Nanobody design against a molybdopterin synthase sulfur carrier subunit

The target is the molybdopterin synthase sulfur carrier subunit of Desulfosporosinus sp.: MIKVKIQLYAWLEKFTPAGEKIFEIELQLDSTVLDLIAKLNLPAEKVTLIIINGTQQKKKAILRDGDEVKLFPLIAGG

The starting nanobody, numbered sequentially along its chain, is: EVQLVESGGGLVQTGGSLRLSCTASGSTSNLELMGWYRQVPGTQYELVAGIIEDGIIVYEDSVKGRFTISRDNAKNTLYLQMNSLKPEDTGMYYCAGIRRGSRLGSWGQGTQVTVSS

Here is the predicted structure of the unmutated complex.
Amino acid sequence: MIKVKIQLYAWLEKFTPAGEKIFEIELQLDSTVLDLIAKLNLPAEKVTLIIINGTQQKKKAILRDGDEVKLFPLIAGG
Amino acid sequence: EVQLVESGGGLVQTGGSLRLSCTASGSTSNLELMGWYRQVPGTQYELVAGIIEDGIIVYEDSVKGRFTISRDNAKNTLYLQMNSLKPEDTGMYYCAGIRRGSRLGSWGQGTQVTVSS
């Protein structure tokens, strides 16, 4: 199992536990960002920017213990 | 509410440089990301460069090393220095701000960048 720190941005923040800005989640070893999105029950097609440890990454990126993950949604233009 | 006004677009030759500016007025508190998006015809908006509230800077892969985003908090102004421009960089560039909890970004009217070969 690995532990990752999550911060959800914009309208994704409503999927965050109440009263928290950053939370931890446990995942199986070799889990991807896509696996994380599924575990959080987020709509995968609406997550468009992924930042791990200050660096932009793709949904296929493999997560490691202690990673800090920021997820941003698709933003409507108006 | 925040209002965003872009400037600095224009026509340049391949290899040229432009500097885009975006001045924010109104409330800039609670902006979780402020950045530059562009629209290539027939596609959705893509983030070119952005600054997250904690200071982390992100770039699209194709502009990394050529574009530099910066911010002057005293002037509420976001800049995009675009060097080594290519025809592929042609598009409408928008300054956008994204607030915590919001489904909608705040967007400027856009500034055209055209890179001729």

All structures and binding outcomes here are computed predictions, and none comes from an assay.

1. With methionine in place of the nanobody's Ser102, affinity will probably decrease. In the parent, the starting design, this CDR3 serine makes a main-chain hydrogen bond to target Trp11. The variant cannot be placed reliably, so the cause is unclear, and the parent is kept.

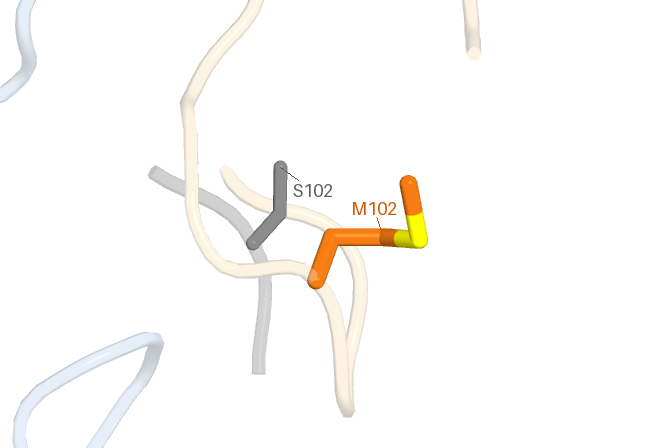
Methionine in place of Ser102, with no target residue near enough to draw; close-ups show old side chains in gray, new ones in orange and target residues in blue. These views use one predicted model apiece and draw its polar contacts as dashes; some don't hold up in repeat predictions, and the text doesn't count them.

2. In a word, the prediction for valine in place of Ile98 is worse. This CDR3 isoleucine rests against target Ile75. Valine is one carbon smaller, but without a dependable model of the complex, lost packing cannot be confirmed.

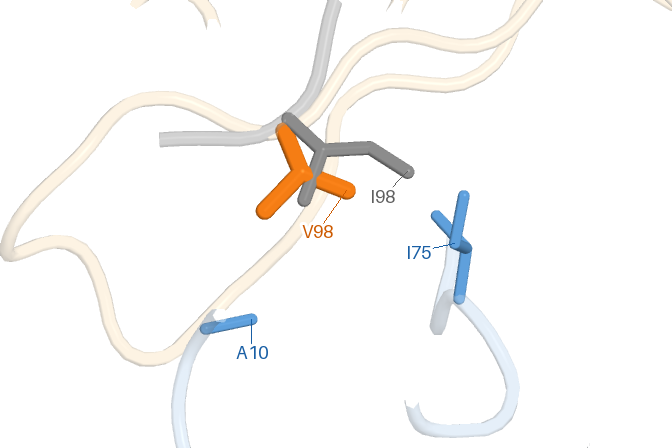
Valine in place of Ile98, with target Ala10 and Ile75.

3. Should tryptophan stand in place of Arg103, recognition is expected to deteriorate. The CDR3 arginine lies against target Trp11, near the like charge of target Lys14. Removing that charge brings no net benefit, and the variant's position is uncertain.

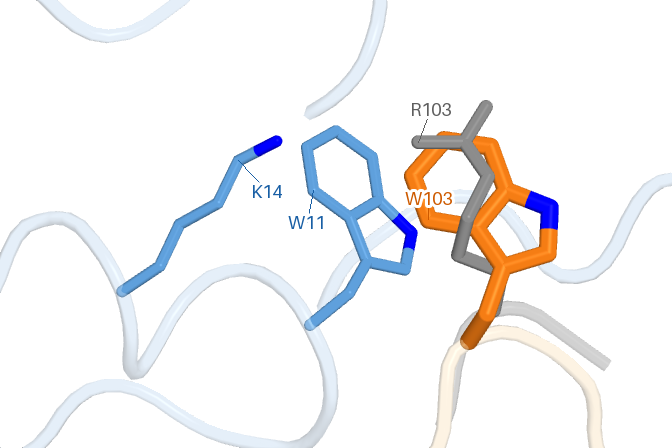
Tryptophan in place of Arg103, with target Trp11 and Lys14.

4. The variant with tyrosine in place of Ile56 and glycine in place of Ser102 is predicted to bind far more weakly than the parent. Ile56, in CDR2, contacts target Ile51, Gly54 and Lys70, where an aromatic ring may fit poorly. No reliable complex emerges, and this step alone cannot separate the mutations.

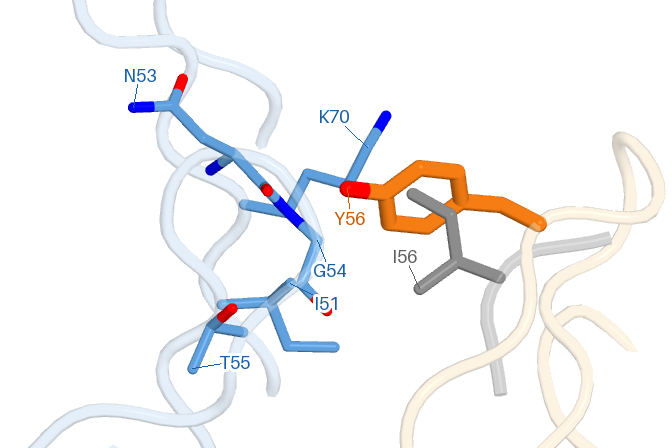
Tyrosine in place of Ile56, with target Ile51, Asn53, Gly54, Thr55 and Lys70.

5. Modelled alone, glycine in place of Ser102 appears to impair binding. Glycine could still bond to target Trp11 through its backbone, but might loosen the loop; the placement is too uncertain to tell. The larger loss in step 4 suggests that the tyrosine added its own cost.

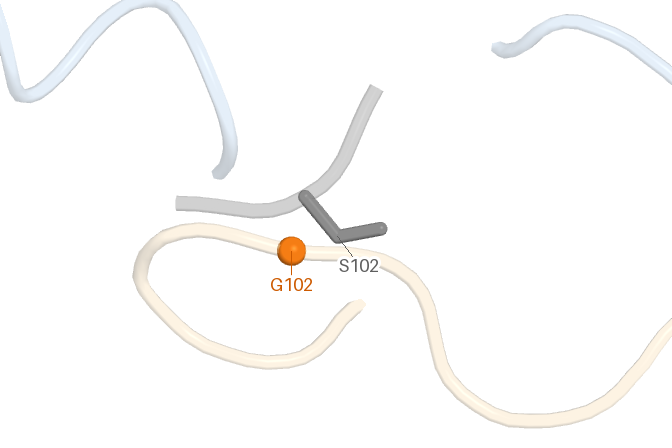
Glycine in place of Ser102, laid onto the parent's pose, with no target residue in range.

6. With serine in place of Gly105, affinity will probably fall. This CDR3 glycine grazes target Ile75 and Ala76. A side chain may disturb that approach, although the variant yields no trustworthy arrangement to inspect.

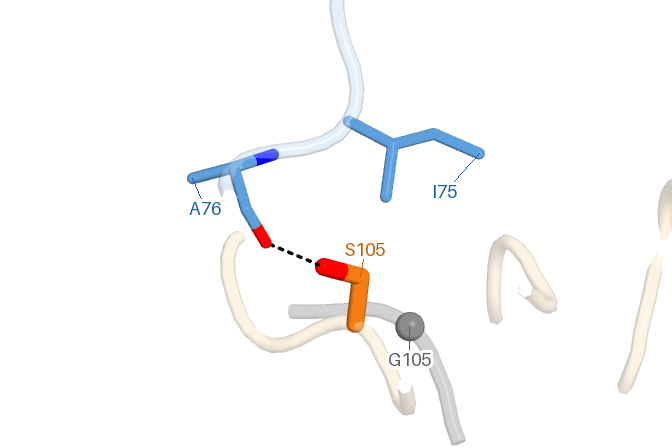
Serine in place of Gly105, with target Ile75 and Ala76.

7. For asparagine in place of Asp54 together with tyrosine in place of Leu104, the computed verdict is worse. Asp54, in CDR2, forms a salt bridge with target Lys70, which neutral asparagine cannot do, and Leu104, in CDR3, leans on target Ala76. The complex is poorly defined, and either mutation could be responsible.

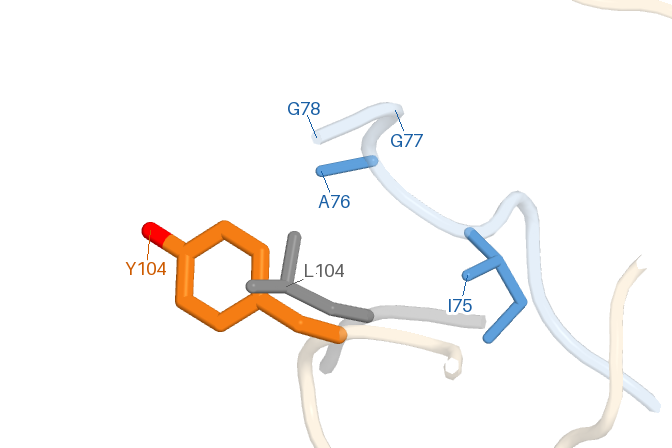
Tyrosine in place of Leu104, with target Ile75, Ala76, Gly77 and Gly78.

8. Should phenylalanine stand in place of Leu31, recognition is expected to improve. Neither CDR1 residue touches the target consistently, so the effect is presumably indirect, through an accompanying shift in the nanobody's pose. Binder Leu33 gains target Leu49, while binder Glu32 trades its hydrogen bond to target Ala10 for a salt bridge with Lys21 and nears the like charge of Glu13. Binder Val58 and Arg100 lose their packing against target Ile51 and Glu13, respectively. This variant becomes the parent.

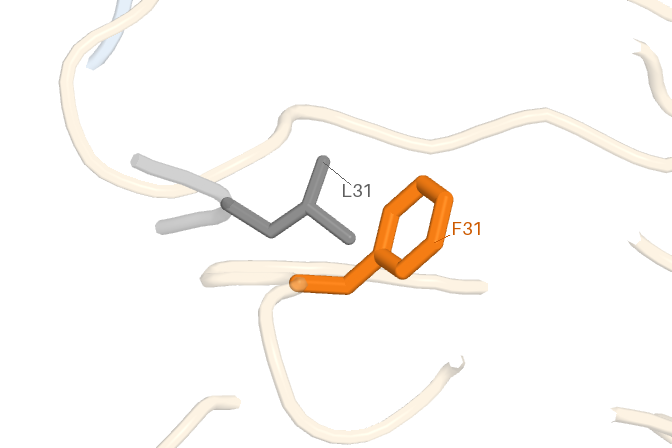
Phenylalanine in place of Leu31, with no target residue near enough to draw.

9. The variant with valine in place of Gly105 has weaker predicted binding than the new parent. The glycine now makes a main-chain hydrogen bond to target Ala76, which valine loses. Binder Ile98 and Leu104 also part from target Ile75 and Ala76, although binder Trp107 gains Ala76. As with serine, a side chain seems to disturb the local fit.

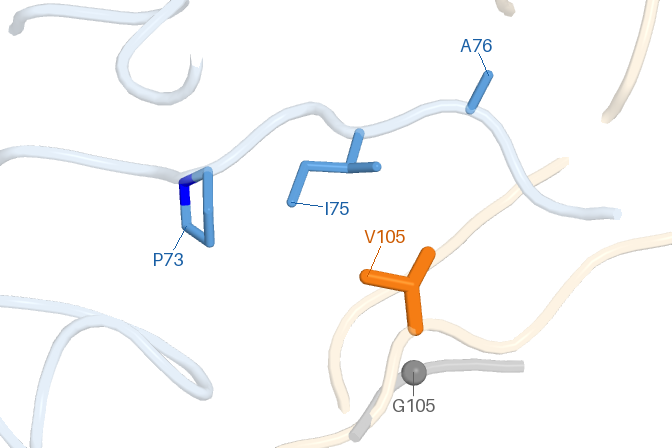
Valine in place of Gly105, with target Pro73, Ile75 and Ala76.

10. Modelled together, leucine in place of Asp54 and lysine in place of Arg103 appear to impair binding. Leucine forfeits the salt bridge to target Lys70. Arginine lies along target Ala10, Trp11 and Lys14 and bonds to the Trp11 backbone, whereas lysine retains only packing against Trp11. Binder Tyr37 gains target Leu74, evidently without compensating.

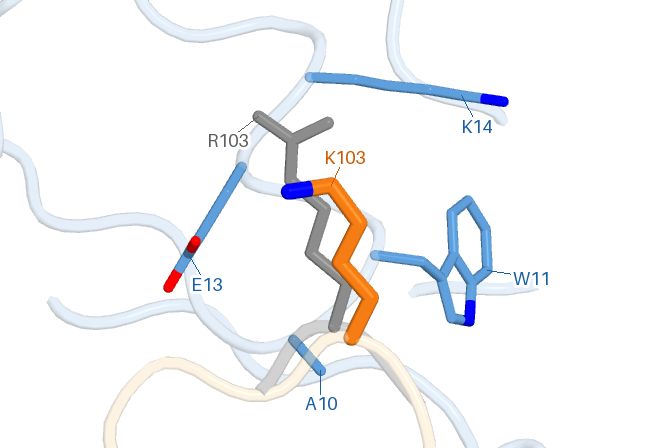
Lysine in place of Arg103, with target Ala10, Trp11, Glu13 and Lys14.

11. With asparagine in place of Asp54 and alanine in place of Ile56, affinity will probably decrease. Both positions lose steady contact, giving up the salt bridge to target Lys70 and the packing against target Gly54. Charge and bulk plausibly both matter, but neither is isolated.

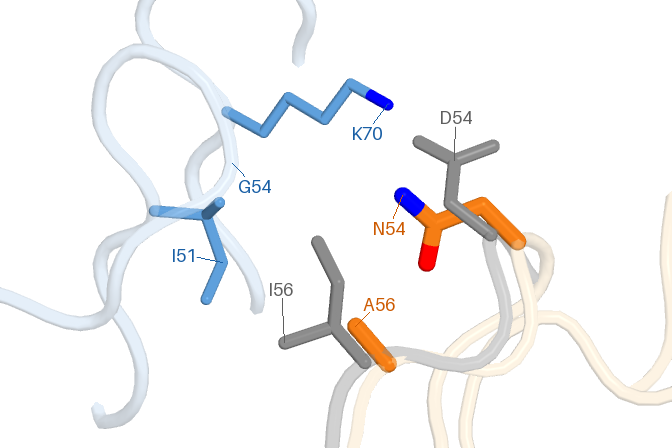
Asparagine in place of Asp54 and alanine in place of Ile56, with target Ile51, Gly54 and Lys70.

12. In a word, the prediction for isoleucine in place of Ser102 is neutral. Both residues merely brush target Ala10, so the added hydrophobic surface apparently finds little to cover. The parent is unchanged.

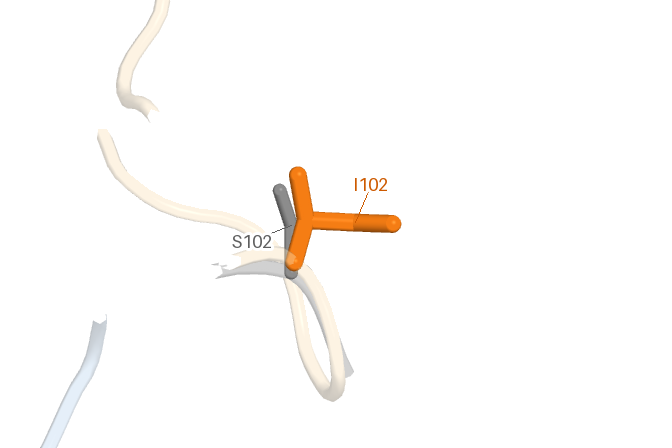
Isoleucine in place of Ser102, with no target residue in range.

13. Should leucine stand in place of Gly97, recognition is expected to deteriorate. The faint contact of this CDR3 glycine with target Ile75 disappears. Binder Leu33 and Leu104 lose target Leu49 and Ala76, and binder Glu32 reverts from target Lys21 to Ala10. Bulk at the loop's base may displace its neighbours.

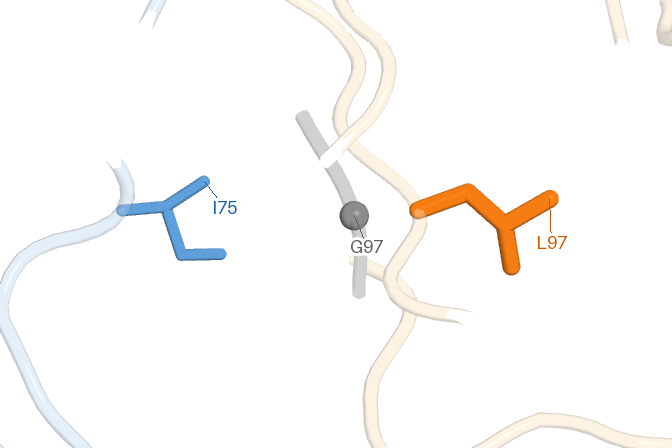
Leucine in place of Gly97, with target Ile75.

14. The variant with valine in place of both Ile98 and Ser106 is predicted to bind more strongly than the parent. Val98 keeps the isoleucine's contacts with target Ala10 and Ile75, while Val106, also in CDR3, loses the serine's light touch on Ile75. Binder Tyr37 gains target Leu74, the backbone of binder Tyr59 bonds to target Gln56, and binder Glu32 exchanges target Lys21 for Ala10. Binder Leu33 loses target Leu49, and binder Arg103 its backbone bond to target Trp11. Val98 alone fared worse in step 2, but on another parent, so credit cannot be divided. Both mutations are carried forward.

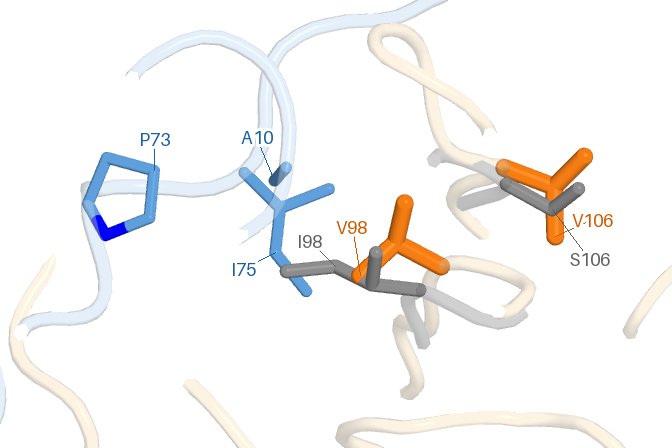
Valine in place of Ile98 and Ser106, with target Ala10, Pro73 and Ile75.

15. Modelled on this parent, methionine in place of Ser102 appears to enhance binding. Like serine, it only skims target Ala10, but neighbouring Arg103 recovers its main-chain hydrogen bond to target Trp11. The contrast with step 1 suggests an effect on loop shape that depends on the surrounding sequence. This variant becomes the parent.

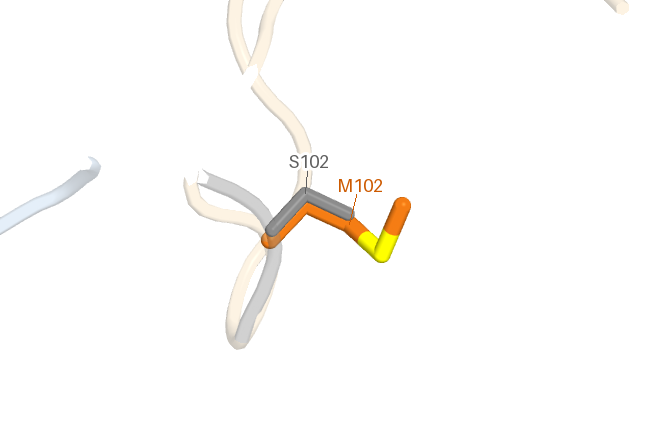
Methionine in place of Ser102, with no target residue near enough to draw.

16. With serine in place of Val98, affinity will probably drop sharply. Serine keeps target Ile75 but loses Ala10, and binder Leu33, Tyr37 and Tyr59 lose target Ile75, Leu74 and Gln56, respectively. New hydrogen bonds from binder Gly101 and Trp107 to the target backbone do not compensate. A small polar residue seems ill suited to this hydrophobic patch.

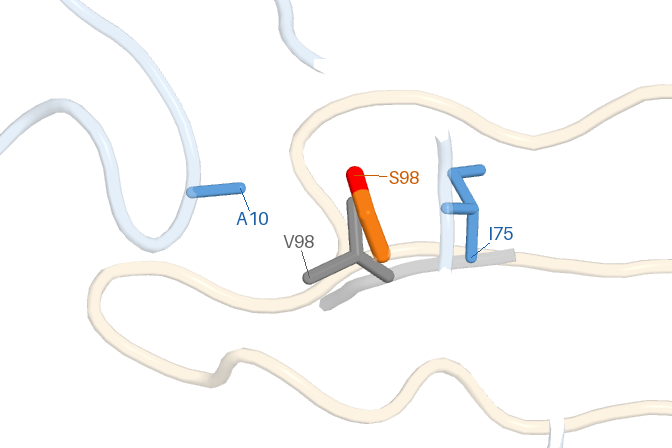
Serine in place of Val98, with target Ala10 and Ile75.

17. For histidine in place of Arg103 together with serine in place of Gly105, the computed verdict is much worse. Histidine retains packing against target Trp11 and Lys14 but loses Ala10 and the backbone bond. Serine touches target Ile75 and still bonds to Ala76, yet binder Leu104, Tyr37 and Tyr59 lose target Ala76, Leu74 and Gln56. Either mutation may contribute, and the parent is kept.

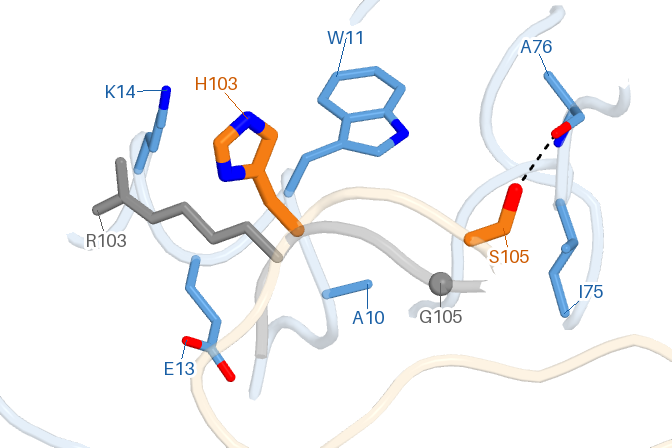
Histidine in place of Arg103 and serine in place of Gly105, with target Ala10, Trp11, Glu13, Lys14, Ile75 and Ala76.

The best design is that of step 15, carrying Phe31, Val98, Met102 and Val106. Its predicted binding is far better than that of the starting nanobody, with moderate confidence in the interface.

Its sequence is: EVQLVESGGGLVQTGGSLRLSCTASGSTSNFELMGWYRQVPGTQYELVAGIIEDGIIVYEDSVKGRFTISRDNAKNTLYLQMNSLKPEDTGMYYCAGVRRGMRLGVWGQGTQVTVSS

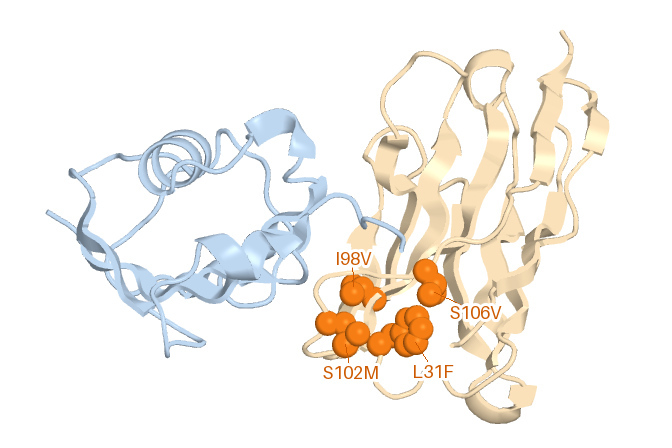
The final complex, with the target in pale blue, the nanobody in pale orange and the mutated side chains as orange spheres.

The predictions favor hydrophobic cover over the target's Phe72, Leu74 and Ile75, supplied by binder Leu33, Tyr37, Ile52, Val98 and Trp107. Position 98 suits a branched aliphatic side chain, and position 97 glycine. At target Ala76, they favor binder Leu104 for packing and Gly105 for a backbone bond. Along target Ala10, Trp11 and Lys14, they favor Arg103, as no variant replacing it does as well.

Polar contacts complete the modelled interface: binder Asp54 and Asp61 pair with target Lys70 and Lys58, while binder Glu32 and Tyr59 bond to target Ala10 and Gln56. The predictions argue against serine at 98 and against enlarging Gly97 or Gly105. They also disfavor neutralizing Asp54 or replacing Ile56, although those mutations occur only in combinations. Phe31, Met102 and Val106 make little direct contact, and their predicted value may depend on the rest of the nanobody.